Client: A tryptophan sits on a strand of the ribosomal silencing factor RsfS from Bacillota, in the site this nanobody is meant to cover. What does the site want?

The target: MDAGRVAQLAAQAVLEKKGIDPVILDLQGITLIADYFVIASGTSTVQVQAIAGRVEEILDAAGVELLHREGLEAARWVLLDYGAVVVHIFLEEERRFYDLERLWGDARRVAIESP

The starting nanobody: QVQLVETGGGLVQPGGSLRLSCTASGFTFSLMAMNWVRQAPGKGLEWLSGIYAPNGNTYYADSVKGRFTISRDNAKNTLYLQMNSLQPDDTAVYFCAKPNFPGLDPDDTLLYIGYWGQGTQVTVSS

Consultant: That is target Trp77, numbering each chain sequentially rather than by an antibody scheme. Every structure and binding outcome here is predicted by computation, not measured.

Client: Take the nanobody swap p.Leu31Ile, in CDR1. The leucine rests against target Ile33, Leu79 and Val86.

Consultant: It is disfavored by the calculation. Isoleucine keeps those partners, but binder Phe101 loses target Tyr98. Branching nearer the backbone may fit less comfortably.

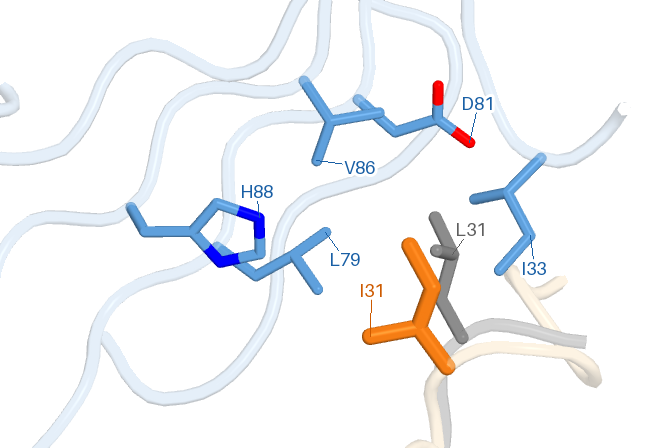
The swap p.Leu31Ile near target Ile33, Leu79 and Val86, with the old side chain gray, the new orange and target residues blue. These views use one predicted model apiece and draw its polar contacts as dashes; the text goes by what most predictions agree on, which may be fewer bonds.

Client: What about p.Pro54Tyr in CDR2? The proline touches the target's helical Leu100 and Leu103.

Consultant: That is predicted to impair binding greatly, so the start remains the current lead. No reliable pose emerges; perhaps the large ring cannot settle in this particular sequence context.

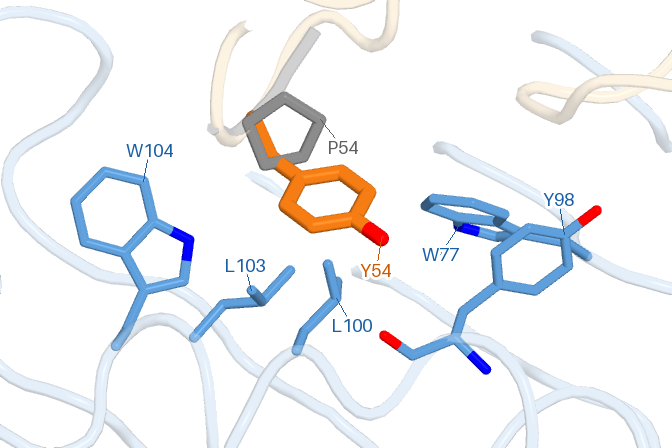
The p.Pro54Tyr variant laid onto the earlier pose, beside target Trp77, Leu100 and Leu103.

Client: And p.Tyr52Phe, where the CDR2 tyrosine lies against target Trp77 and Tyr98?

Consultant: The calculation favors it, making it the current lead. Phenylalanine keeps both partners, although binder Phe101 loosens from target Tyr98. This aromatic patch seems to suit a ring without the hydroxyl.

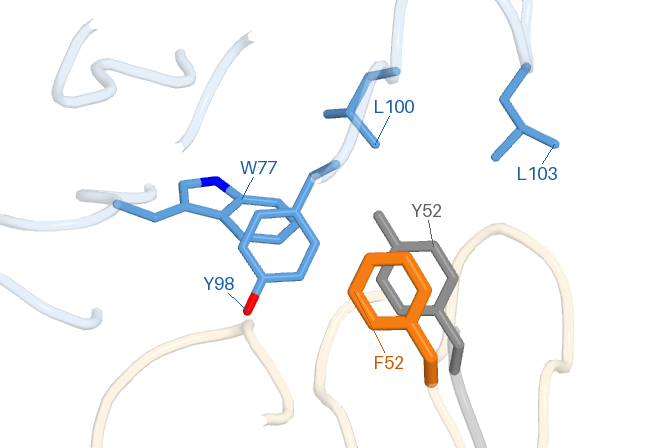
The swap p.Tyr52Phe beside target Trp77 and Tyr98.

Client: Now p.Pro54Tyr/p.Phe101Glu. The proline meets target Leu100 and Leu103, while the CDR3 phenylalanine only grazes target Gly71, Arg76, Trp77 and Tyr98.

Consultant: This design is strongly favored, and both swaps carry forward. Tyr54 spreads over target Phe37, Trp77, His88 and Leu100, and Glu101 forms a salt bridge with target Arg76, though binder Leu31 loses target Ile33. Added burial and charge pairing may both help; this comparison cannot separate them.

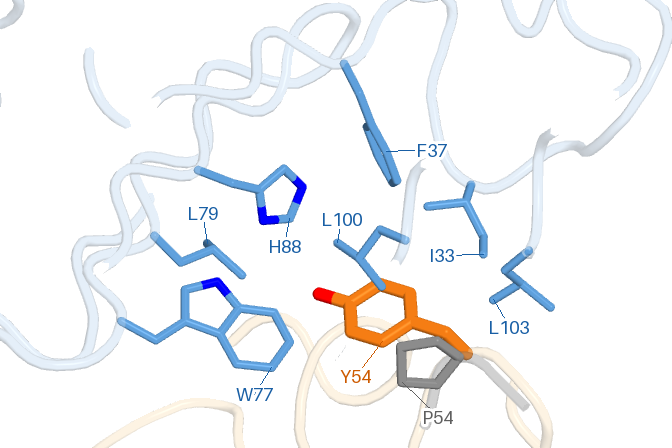
The swap p.Pro54Tyr among target Phe37, Trp77, His88 and Leu100.

Client: What does p.Glu101Tyr do, replacing the glutamate paired with target Arg76?

Consultant: Predicted binding is severely impaired. The pose shifts, Tyr101 finds no stable partner, and binder Tyr54 and Tyr112 lose their packing against target His88 and Arg76, respectively. In this design, the salt bridge probably helps position CDR3.

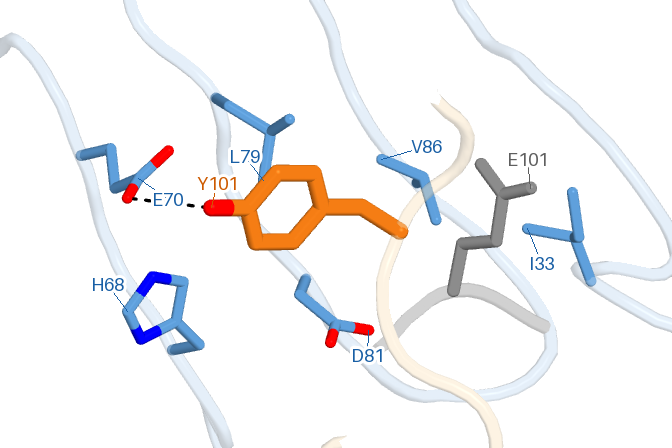
The swap p.Glu101Tyr, with the old binder laid onto the new pose, near target His68, Glu70 and Leu79.

Client: Consider p.Tyr112Phe. That CDR3 tyrosine leans on target Arg76 and hydrogen-bonds to it.

Consultant: The calculation strongly disfavors it. The nanobody moves, and Phe112 has no lasting target contact. A wholly nonpolar side chain may be poorly suited beside the arginine.

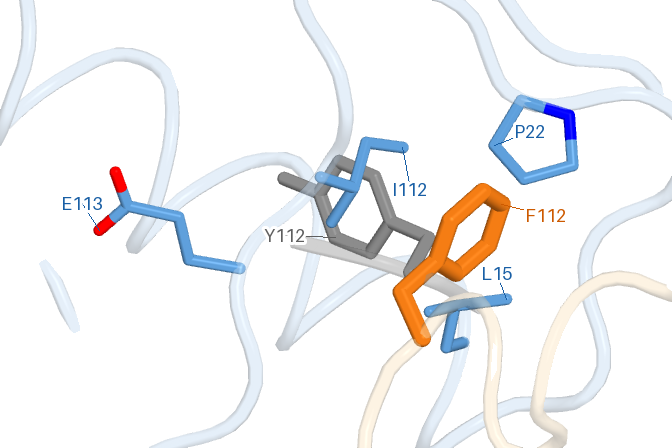
The swap p.Tyr112Phe, with the old binder laid onto the new pose, near target Leu15, Pro22, Ile112 and Glu113.

Client: How about p.Pro102Lys? This CDR3 proline nestles against Glu70, Trp77 and Leu79 on the target's strands.

Consultant: It is expected to impair binding greatly. Without a trustworthy pose I can only infer that a long, charged chain replaces a compact, rigid ring poorly.

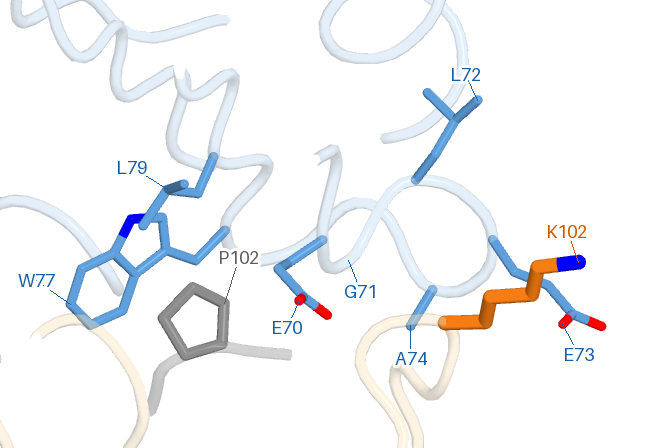
The p.Pro102Lys variant laid onto the earlier pose, by target Glu70, Trp77 and Leu79.

Client: Then p.Lys98Asn/p.Glu101Gln, both in CDR3. The lysine makes a salt bridge with target Glu70, the glutamate with target Arg76.

Consultant: The pair is heavily disfavored, and the nanobody cannot be placed with confidence. Neutral amides cannot form either salt bridge, which is a plausible cause, but each swap's share is unknown.

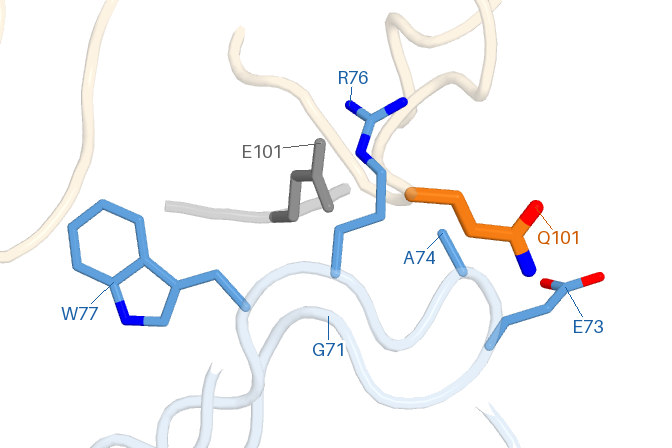
The swap p.Glu101Gln, with the variant laid onto the earlier pose, near target Arg76 and Trp77.

Client: And p.Phe52Trp/p.Pro102Tyr? The phenylalanine contacts target Trp77 and Tyr98; the proline contacts target Glu70, Trp77 and Leu79.

Consultant: Together they are predicted to impair binding sharply, with no dependable pose. Two larger rings might crowd target Trp77, though either alone could be responsible.

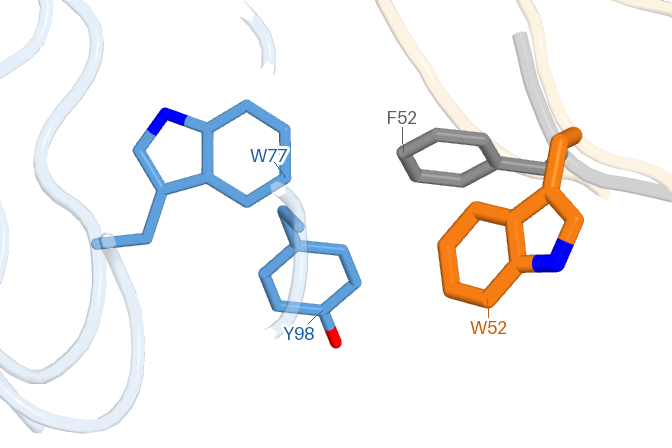
The swap p.Phe52Trp, with the variant laid onto the earlier pose, beside target Trp77 and Tyr98.

Client: What of p.Tyr112Asp, replacing the tyrosine that touches and hydrogen-bonds to target Arg76?

Consultant: It is predicted to improve binding and becomes the current lead. Asp112 holds no steady contact itself, but binder Glu101 gains contact with target Gly71 and Ala74, plus a hydrogen bond to the backbone of target Ala75. The benefit looks indirect: a small polar residue may let CDR3 settle closer to that loop.

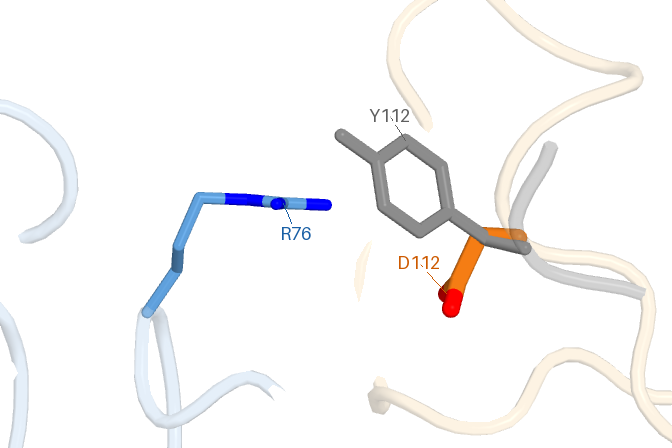
The swap p.Tyr112Asp with target Arg76.

Client: In CDR1, Gly26 hydrogen-bonds through its backbone to target His68. How does p.Gly26Gln fare?

Consultant: Predicted binding is about unchanged, so glycine stays. Gln26 only brushes target His68, binder Tyr54 loses a contact with target Trp104, and binder Glu101 loses its bond to target Ala75. Those contacts appear dispensable here.

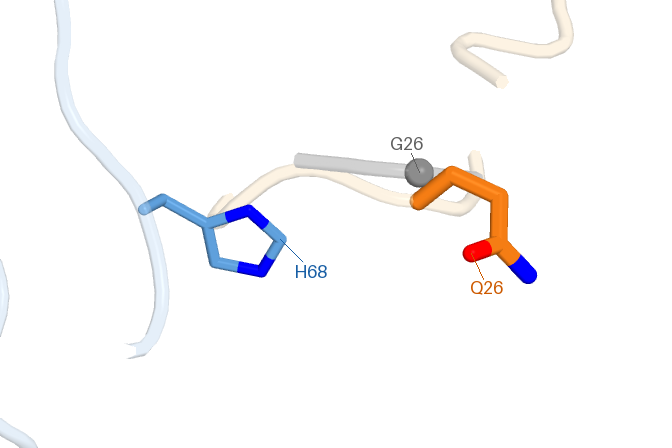
The swap p.Gly26Gln with target His68.

Client: Suppose proline returns, with p.Tyr54Pro. The tyrosine now covers target Phe37, Trp77, His88, Leu100 and Trp104.

Consultant: That is strongly disfavored by the calculation. Pro54 reaches only target Leu100, CDR1 contacts rearrange, and binder Glu101 loses target Gly71 and Ala75. This isolates the tyrosine's value in the current lead, probably its reach across the pocket.

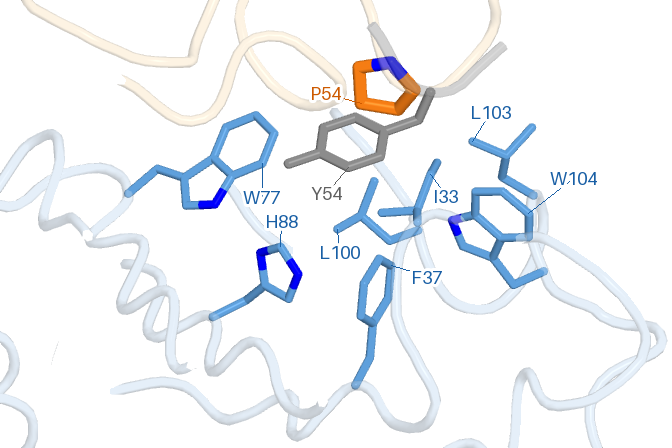
The swap p.Tyr54Pro among target Phe37, Trp77, His88, Leu100 and Trp104.

Client: What about p.Glu101Tyr with binder Asp112 present? The glutamate touches target Gly71 and Ala74, pairs with Arg76, and hydrogen-bonds to the target backbone from Ala75 to Trp77.

Consultant: Here the calculation is roughly indifferent, and glutamate stays. Tyr101 lies against target Trp77 and Tyr98, hydrogen-bonding to the latter. Binder Phe52 gains target Leu100, while binder Tyr54 loses target Trp104. Aromatic contacts apparently offset the lost polar ones, which they fail to do alongside binder Tyr112.

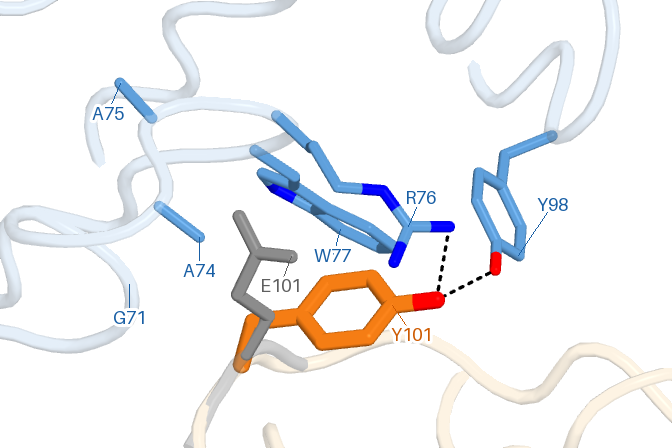
The swap p.Glu101Tyr near target Arg76, Trp77 and Tyr98.

Client: And p.Asn100Gln in CDR3? The asparagine's backbone hydrogen-bonds to that of target Gly71.

Consultant: Modelled binding hardly changes, and the current lead stands. Gln100 makes the same bond, presumably because it needs only main-chain atoms.

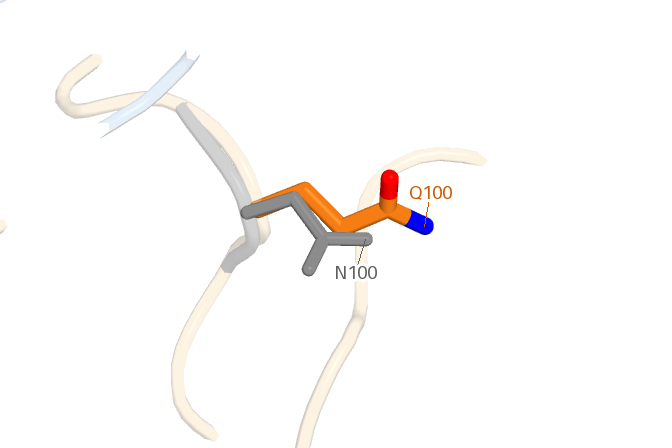
The swap p.Asn100Gln, with no target residue close enough to draw.

Client: How does p.Phe52Asn do, replacing the ring against target Trp77 and Tyr98?

Consultant: It greatly impairs predicted binding. Asn52 has no consistent partner, binder Tyr54 trades target His88 for Leu103, and binder Leu31 and Asn55 lose target Asp81 and Leu103, respectively. A small amide likely leaves the aromatic patch uncovered.

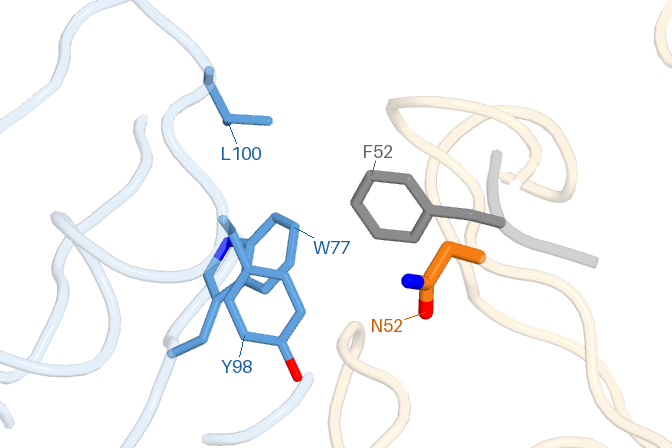
The swap p.Phe52Asn near target Trp77, Tyr98 and Leu100.

Client: And p.Tyr54Leu, where the ring spans target Phe37, Trp77, His88, Leu100 and Trp104?

Consultant: The calculation disfavors it by a wide margin. Leu54 meets only target Leu100 and Leu103, and binder Leu31, Asn55 and Glu101 also shed contacts. Hydrophobicity alone seems insufficient without reaching the target's strands.

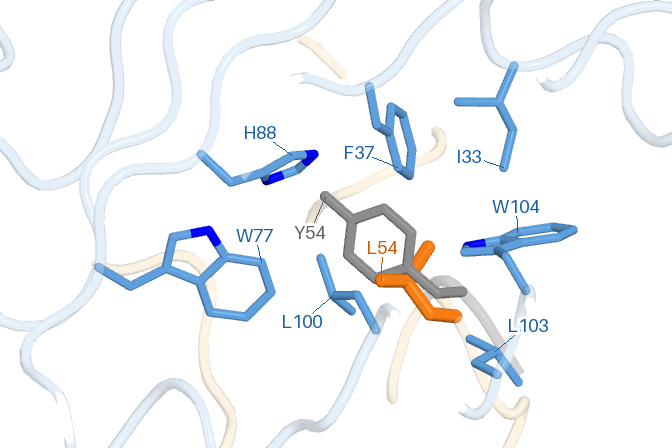
The swap p.Tyr54Leu among target Phe37, Trp77, Leu100 and Leu103.

Client: Which design is best overall?

Consultant: The one carrying p.Tyr52Phe/p.Pro54Tyr/p.Phe101Glu/p.Tyr112Asp, which is strongly favored over the start and has a confidently predicted interface.

Its sequence: QVQLVETGGGLVQPGGSLRLSCTASGFTFSLMAMNWVRQAPGKGLEWLSGIFAYNGNTYYADSVKGRFTISRDNAKNTLYLQMNSLQPDDTAVYFCAKPNEPGLDPDDTLLDIGYWGQGTQVTVSS

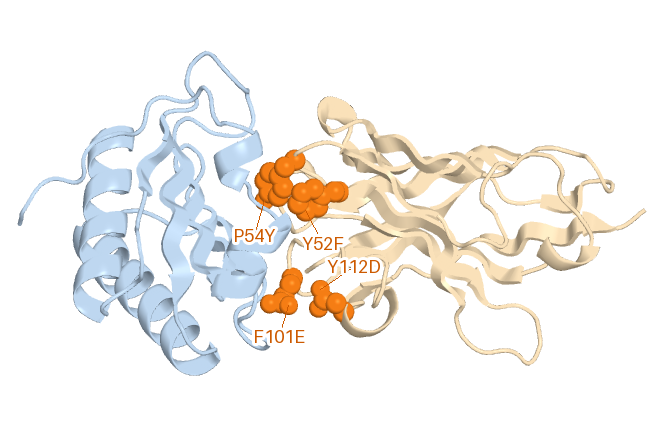
The whole final complex, target pale blue and binder pale orange, with side chains that differ from the start as orange spheres.

Client: So what does this target want?

Consultant: The predictions favor rings around target Trp77: binder Phe52, Tyr54 and the compact Pro102, with Leu31 on the neighboring hydrophobic surface. Tyr54 depends on context, being disfavored when added alone to the start.

They also favor complementary charges, with binder Lys98 facing target Glu70 and binder Glu101 facing target Arg76. Aspartate is preferred at binder position 112, and with it tyrosine serves about equally at 101. Binder positions 26 and 100 use their backbones and tolerate glutamine.

In the binder, the predictions argue against isoleucine at 31, asparagine at 52, proline or leucine at 54 in the finished design, lysine at 102 and phenylalanine at 112. They also discourage enlarging 52 and 102 together, or neutralizing both salt bridges.